The binder, an antibody Fv, covers a largely helical face of its target, along with a strand near the N terminus. The target is the ParE toxin of the Algoriphagus type II toxin-antitoxin system parDE, or possibly one domain of it.

Target: MEFVWTYNASEEYIQILEYLEKKWSLRVANKFVQDVDEKLELLLTNYYTFQKVEEKKVQKFLINKHITLFYLVEGKKIVLLHFWNNSQDPNKLSL

Starting binder: VH: QVQLQQSGAELVKPGASVKLSCKASGYENPMVTMNWVRQRPEQGLEWIGWIRTMDGATQYNEKFKGKATLTTDTSSSTAYMQLSRLTSEDSAVYFCARKDTPTQREYWGQGTLVTVSA VL: DIVMTQSPATLSVTPGDRVSLSCRASQSIDSGLHWYQQKSHESPRLLIKYAKILESGIPSRFSGSGSGSDFTLSINSVEPEDVGVYYCQNYDYRVQTFGAGTKLELK

In silico complex, binder last:
Amino acid sequence: MEFVWTYNASEEYIQILEYLEKKWSLRVANKFVQDVDEKLELLLTNYYTFQKVEEKKVQKFLINKHITLFYLVEGKKIVLLHFWNNSQDPNKLSL
Amino acid sequence: QVQLQQSGAELVKPGASVKLSCKASGYENPMVTMNWVRQRPEQGLEWIGWIRTMDGATQYNEKFKGKATLTTDTSSSTAYMQLSRLTSEDSAVYFCARKDTPTQREYWGQGTLVTVSA
Amino acid sequence: DIVMTQSPATLSVTPGDRVSLSCRASQSIDSGLHWYQQKSHESPRLLIKYAKILESGIPSRFSGSGSGSDFTLSINSVEPEDVGVYYCQNYDYRVQTFGAGTKLELK
């Protein structure tokens, strides 16, 4: 089981990091990095639970109170689609 | 699966520059940083900096600003480090290390020995 | 800048010993600490990320603990192949700092 990063997810992750560092601090940005890594480890632990029912279906997973991860499972891959700021207009989300 | 192959040993004179390479093989990922680390003889590891392959963004250890310049060539999956104005203090093994952020999977090259001798 | 202080500088052990290696940060780094092993004439190898998470393929005899500024790498039963130098690293996405290392050797 491995993660595949889309360019959208990658760009959004970088934008969140840079925003957090600039507006708050490097420490806050690093906490976000750690939050993402911990949640991705949790997804790997749970992948058996989803692969049977949820193939190619967009799913979401709360990273923290501000950020939601959108992903899908395709075979042995977890494809990261978006890191979404929860305060944004949901109509701007393109899946 | 990912393997990093570094360029061969360098023997250079003080004041010269050298450009080291680190070629990745295996799968590609847009979220990659290539890190560079120096290890002088009988000493520990020193982080030099990283370059992010997706957008070319860099971060440098302040100690190496002006000494090291990091670049990438995405078409060949190769990262480069140029070291300028070499002195005997720059004689060391230089490692590259690829990090697949945020999963923190790391891949290390074999190191390149640089010897600066008058 | 953050200074990482490792102790002891050298640790002489017998196979089967339980050992602990210390790393102290000059200021709080939360859990932003990695542990590396470097065997003679080899590249460094990541052992533990974020103070406590064991990297895939690393033996379970290795473990990490701590947060803030005081961190410990433990080996609950040392094997002969564990000889080498162990580095801690303050990891953040901008600036990274290694400690000076602890040399683990056999008596």

All structures and outcomes here are a model's predictions, not measurements. H: and L: mark the binder's heavy and light chains, target residues have no prefix, and numbering is sequential along each chain. Each variant is made from, and compared with, the best design so far, called the template.

## Variant 1

Problem: H:M31 in CDR-H1 rests on W5, S10, Y13 and I14, and L:R94 in CDR-L3 touches L26 and pairs with E21. Could H:M31I/L:R94K tighten the hold on the target?

Solution: No, the predicted hold stays similar. Isoleucine loses I14, while lysine keeps the salt bridge. Both preserve the original chemistry, which probably explains the tolerance.

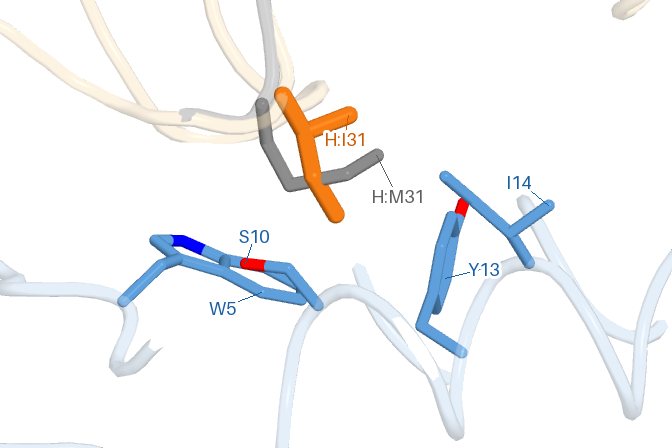
H:M31I beside W5, S10, Y13 and I14, with the old side chain gray, the new one orange and target residues blue. Each close-up shows one of several predicted models, with close polar atoms joined by dashes; a bond that most other predictions lack is treated as absent in the text.

## Variant 2

Problem: L:I53 in CDR-L2 has no lasting contact with the target. Does L:I53R reduce affinity?

Solution: No, predicted affinity increases, and this becomes the template. Arginine forms a salt bridge with D37 and lies against E38, although L:Y50 loses its hydrogen bond to D37. A long, positive side chain apparently suits this acidic stretch of helix.

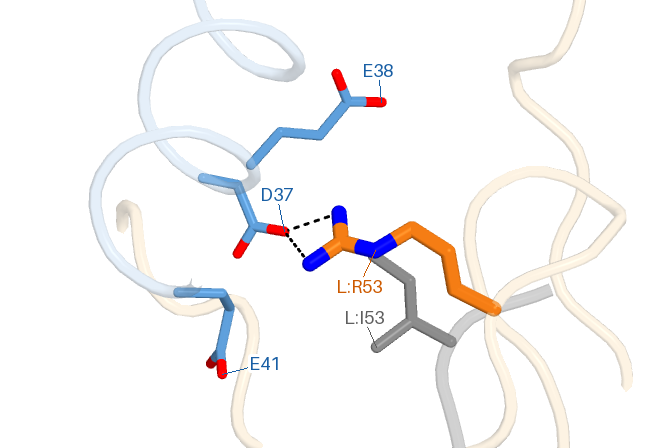
L:I53R with D37, E38 and E41.

## Variant 3

Problem: H:R52 in CDR-H2 touches I14, and H:T103 in CDR-H3 touches F3. How does H:R52Y/H:T103N alter recognition?

Solution: Predicted recognition worsens. Tyrosine keeps I14, and asparagine adds L40 and a hydrogen bond to the D37 backbone, but H:P102 loses V36. A polar amide may be poorly placed between F3 and L40, though either change could be responsible.

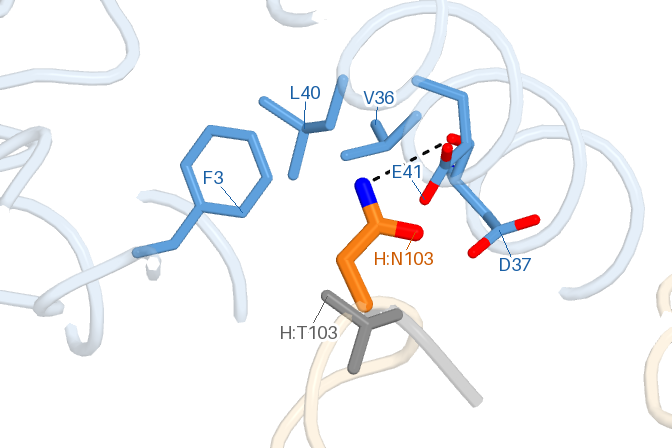
H:T103N with F3, V36, D37, L40 and E41.

## Variant 4

Problem: H:T103 lies against F3. Were the binder to carry H:T103L, how would it fare?

Solution: Likely on par with the template, which is retained. Leucine only grazes D37 in the model, so its extra hydrophobic surface seems to go unused here.

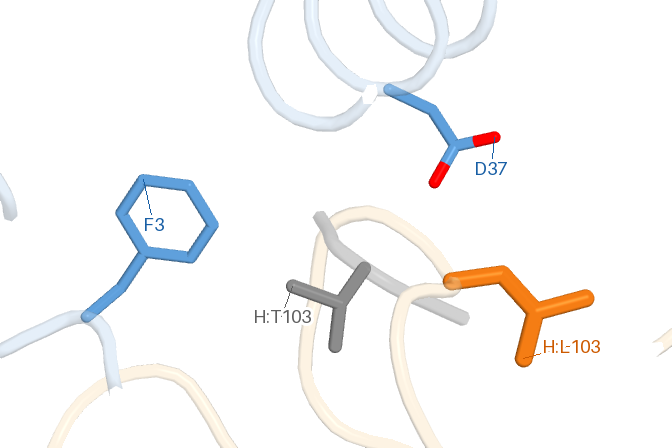
H:T103L with F3 and D37.

## Variant 5

Problem: H:M54 in CDR-H2 covers Y7, S10, E11 and I14, while H:T103 touches F3. Is binding better after H:M54F/H:T103L, or not?

Solution: Better, by prediction, and both changes enter the template. Phenylalanine covers the same residues as methionine. Leucine now settles against F3, L40 and E41, and H:T101 gains a backbone hydrogen bond to W5. Since H:T103L alone made no difference, the pair may help by seating the heavy-chain loops together.

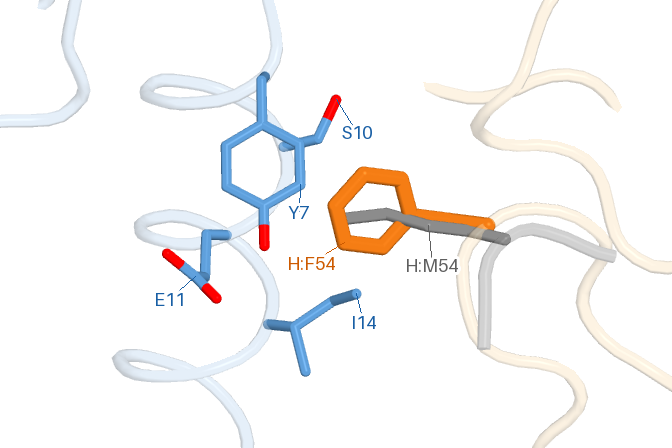
H:M54F with Y7, S10, E11 and I14.

## Variant 6

Problem: L:R94 touches L26 and forms a salt bridge with E21. If we introduce L:R94Y, should we expect improvement?

Solution: No, expect no meaningful change. Tyrosine hydrogen-bonds to E21 and spreads over L26, A29 and N30, while L:K49 and L:R53 lose their salt bridges to D37. Broader packing may offset the lost charge pairs. The template keeps arginine.

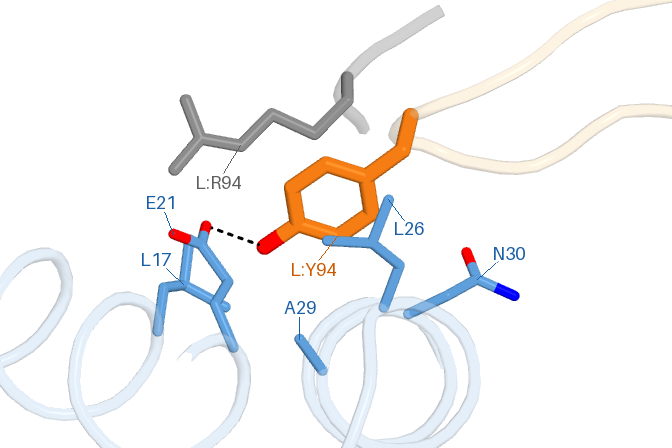
L:R94Y with L17, E21, L26, A29 and N30.

## Variant 7

Problem: H:T101 in CDR-H3 touches W5 and Y13. In CDR-L3, L:Y91 has no stable contact, L:D92 touches L26, and L:R94 meets E21 and L26. Could H:T101M/L:Y91Q/L:D92N/L:R94Y give a tighter hold?

Solution: Yes, a tighter hold is predicted, and the template takes all these changes. Methionine keeps Y13 and the backbone hydrogen bond to W5. Glutamine brushes N30 and Q34, asparagine rests on N30, and tyrosine covers E21, L26, A29 and N30. H:L103 also gains a backbone hydrogen bond to D37. L:R94Y alone was neutral, so the gain presumably needs at least one of the other changes.

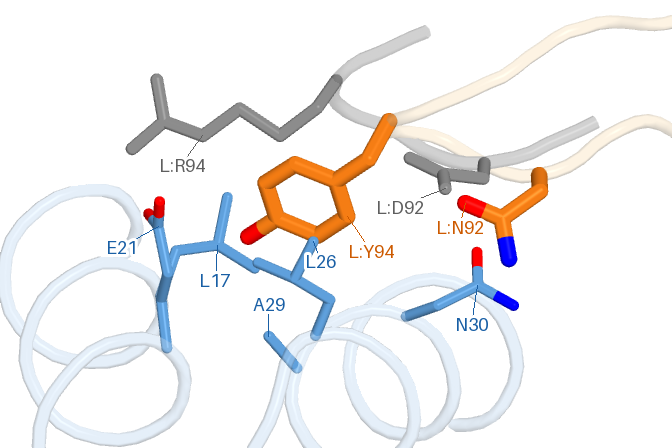
L:R94Y and L:D92N with L17, E21, L26, A29 and N30.

## Variant 8

Problem: H:M31 covers W5, S10, Y13 and I14. H:L103 spans F3, D37, L40, E41 and L44. Does H:M31L/H:L103T reduce affinity?

Solution: Yes, predicted affinity falls sharply. Leucine keeps the partners of H:M31, but threonine only skims F3, D37 and L40. Leaving that largely hydrophobic patch uncovered is a plausible cause, although the changes are not tested separately.

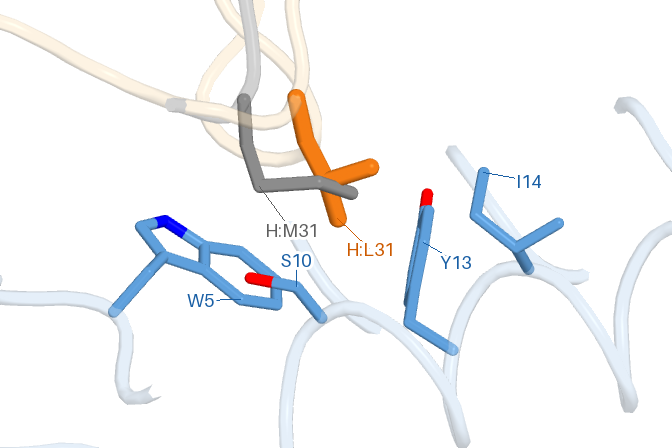
H:M31L with W5, S10, Y13 and I14.

## Variant 9

Problem: H:L103 fills the patch around F3 and L40, and H:Q104 hydrogen-bonds to D37. L:Y93 touches L17 and V33, and L:Y94 covers E21, L26, A29 and N30. How does H:L103Y/H:Q104R/L:Y93L/L:Y94D alter recognition?

Solution: Recognition worsens in the model. H:Y103 loses D37 and L40, and H:R104 scarcely reaches D37. L:L93 gives up L17 but gains L26, A29 and N30, while L:D94 keeps only L26. Poorer packing and a negative charge near E21 may both contribute.

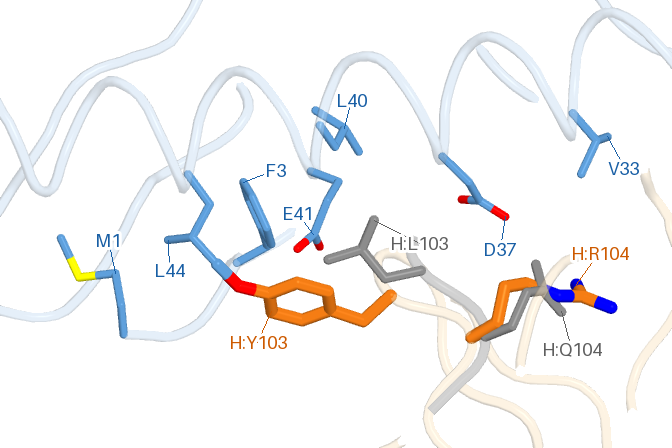
H:L103Y and H:Q104R with F3, D37, L40, E41 and L44.

## Variant 10

Problem: H:F54 lies across Y7, S10, E11 and I14. How would a binder carrying H:F54M fare?

Solution: Likely level with the template. The modelled methionine touches only S10 and E11, which suggests that the ring is dispensable in this setting, despite its part in variant 5. Phenylalanine stays.

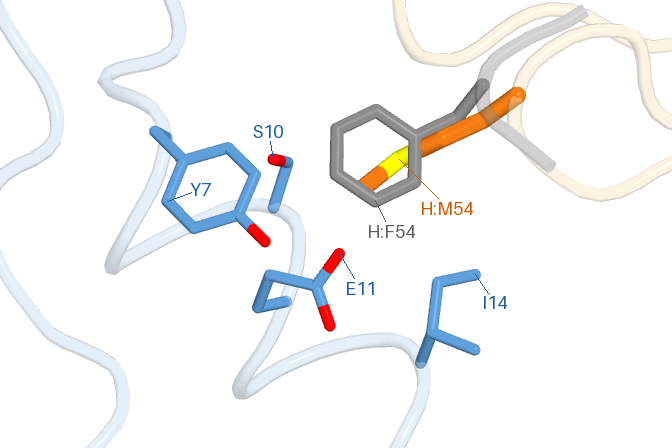
H:F54M with Y7, S10, E11 and I14.

## Variant 11

Problem: H:F54 covers Y7, S10, E11 and I14, and H:D55 sits close to the like-charged E18. Is binding better after H:F54L/H:D55E?

Solution: Not better; predicted binding is unchanged. Leucine retains only I14, and glutamate leaves the charge mismatch in place. Position 54 seems to accept various hydrophobic side chains.

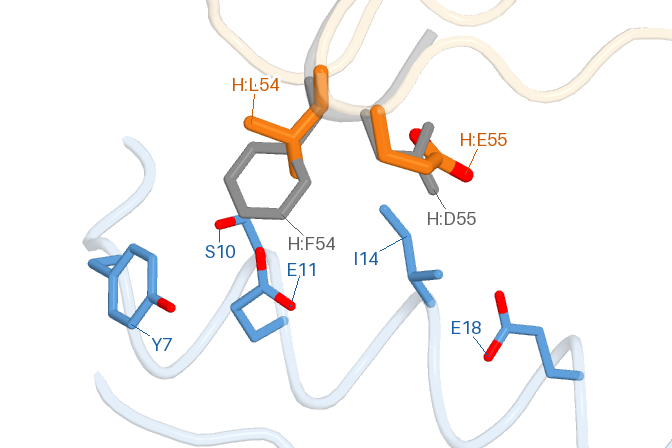
H:F54L and H:D55E with Y7, S10, E11, I14 and E18.

## Variant 12

Problem: H:F54 rests on the helix around S10, and H:L103 spans F3, D37, L40, E41 and L44. Should we expect improvement from H:F54H/H:L103Y?

Solution: No, expect a decline. Histidine keeps Y7, S10 and I14 and hydrogen-bonds to E11, but tyrosine retains only the backbone hydrogen bond to D37. As in variant 9, the ring may fit the leucine's site badly, though histidine could share the blame.

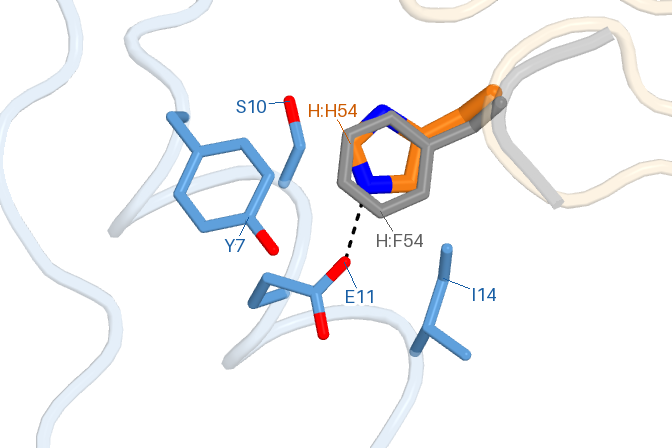
H:F54H with Y7, S10, E11 and I14.

## Variant 13

Problem: L:Y50 in CDR-L2 lies against Q34 and D37 and hydrogen-bonds to the latter. Could L:Y50T tighten the hold?

Solution: No, the computed hold stays similar, even though threonine makes no lasting contact. The tyrosine's interactions apparently add little, perhaps because CDR-H3 also engages D37.

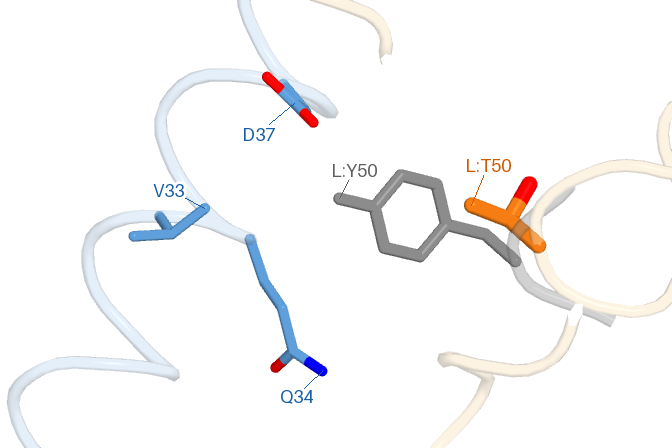
L:Y50T with V33, Q34 and D37.

## Variant 14

Problem: L:N92 rests on N30. Does L:N92K reduce affinity?

Solution: Yes, predicted affinity decreases. Lysine hardly meets L26 or N30, L:Y93 loses V33, and L:Y94 loses A29 and N30. A long, positive side chain seems to unsettle the loop where short, polar ones fit, possibly through repulsion from R27.

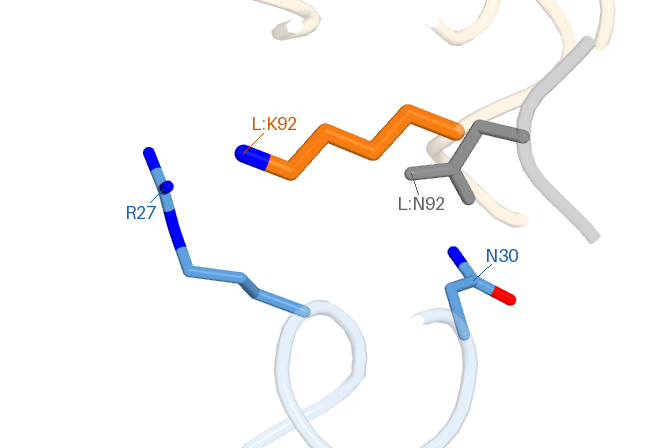
L:N92K with R27 and N30.

## Variant 15

Problem: H:L103 covers the patch around F3 and L40. L:Y93 touches L17 and V33 and makes a backbone hydrogen bond to N30. How does H:L103I/L:Y93V alter recognition?

Solution: Predicted recognition is unchanged. Isoleucine still covers F3, L40, E41 and L44. Valine shifts to L26 and keeps the backbone bond. Aliphatic bulk at H:103 and the main-chain contact at L:93 may matter more than the exact residues.

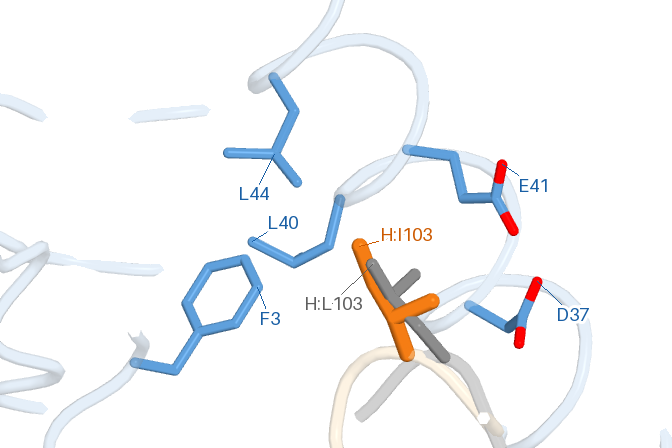
H:L103I with F3, D37, L40, E41 and L44.

## Variant 16

Problem: H:F54 covers Y7, S10, E11 and I14, H:D55 is near E18, and H:L103 spans F3, L40 and their neighbours. L:R53 now pairs with E41. How would H:F54L/H:D55V/H:L103N/L:R53Y fare?

Solution: Likely far worse than the template. Both modelled CDR-H2 residues lose touch with the target, asparagine only grazes F3, D37 and E41, and tyrosine meets E41 without a salt bridge. These losses probably compound, outweighing any relief from removing the charge near E18.

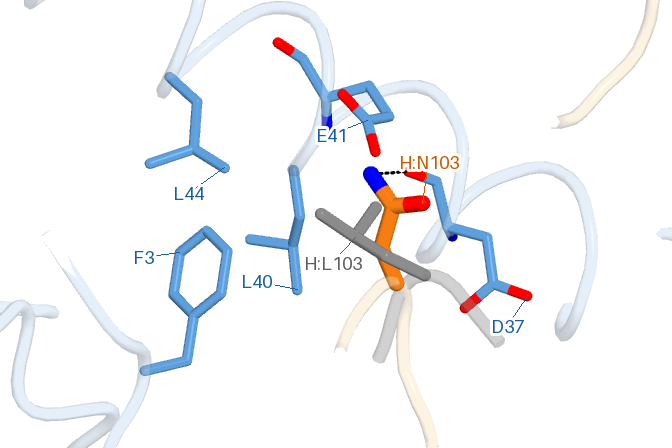
H:L103N with F3, D37, L40, E41 and L44.

## Variant 17

Problem: H:R52 touches I14, H:L103 covers F3 and L40, L:Y50 meets Q34 and D37, and L:Y94 lies across E21, L26, A29 and N30. Is binding better after H:R52P/H:L103R/L:Y50D/L:Y94M?

Solution: No, it is predicted to be much worse. The model cannot place the binder reliably, so contacts offer no explanation. In principle, proline could distort CDR-H2, arginine could disrupt hydrophobic packing, and aspartate could repel D37.

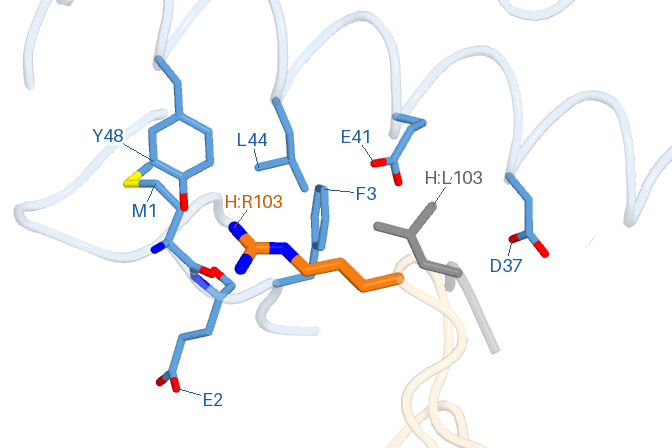
H:L103R, with the variant laid onto the earlier design's pose, near F3, D37, E41, L44 and Y48.

## Variant 18

Problem: L:G32 in CDR-L1 brushes Q34, L:Y50 hydrogen-bonds to D37, L:R53 pairs with E41, and L:Y94 covers E21, L26, A29 and N30. Should we expect improvement from L:G32K/L:Y50F/L:R53L/L:Y94H?

Solution: No, expect a large decline. The binder shifts: lysine pairs with E38, phenylalanine meets E41, leucine reaches L44 and Y48, and histidine skims N30 and Q34. The heavy chain loses contacts with W5, Y7 and I14. A lysine where glycine left little room might force the move, but no change is isolated.

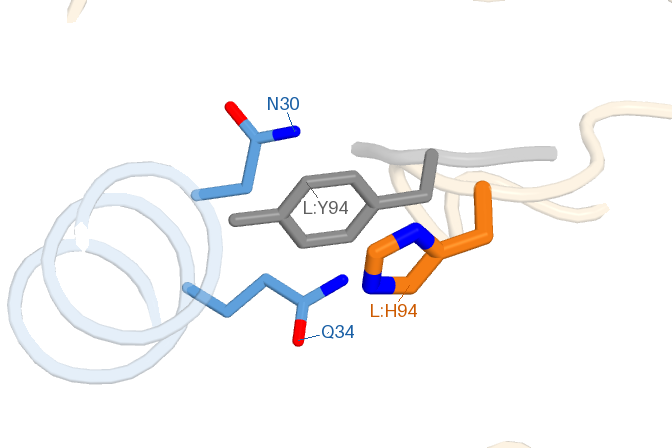
L:Y94H, with the old binder laid onto the new pose, near N30 and Q34.

## The final design

The best design is variant 7, carrying H:M54F/H:T101M/H:T103L and L:I53R/L:Y91Q/L:D92N/L:R94Y. It is predicted to bind far better than the starting binder, with a confidently modelled interface.

Final binder: VH: QVQLQQSGAELVKPGASVKLSCKASGYENPMVTMNWVRQRPEQGLEWIGWIRTFDGATQYNEKFKGKATLTTDTSSSTAYMQLSRLTSEDSAVYFCARKDMPLQREYWGQGTLVTVSA VL: DIVMTQSPATLSVTPGDRVSLSCRASQSIDSGLHWYQQKSHESPRLLIKYAKRLESGIPSRFSGSGSGSDFTLSINSVEPEDVGVYYCQNQNYYVQTFGAGTKLELK

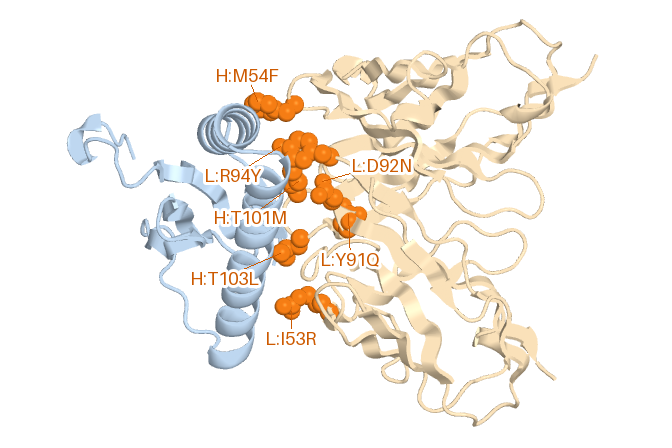
The whole final complex, with the target pale blue, the binder pale orange and side chains that differ from the start as orange spheres.

## What this target wants

The predictions favor a hydrophobic heavy-chain core. H:103 does best with leucine or isoleucine against F3, L40 and L44, beside H:P102 and the backbone bond from H:101 to W5. H:31 and H:54 cover the surface from W5 to I14 and tolerate several nonpolar side chains.

On the light chain, they favor arginine at L:53, facing acidic D37, E38 and E41. CDR-L3 suits a short, polar residue at L:92 and a backbone bond from L:93 to N30, with L:94 large enough to reach E21 and L26. The rings of L:Y50 and L:Y93 appear optional.

The predictions argue against lysine at L:92. With less certainty, because these changes came in combinations, they also disfavor replacing the leucine at H:103 with a small, polar, charged or aromatic residue, removing the charge at L:53, placing an acid at L:94, and adding bulk at L:32.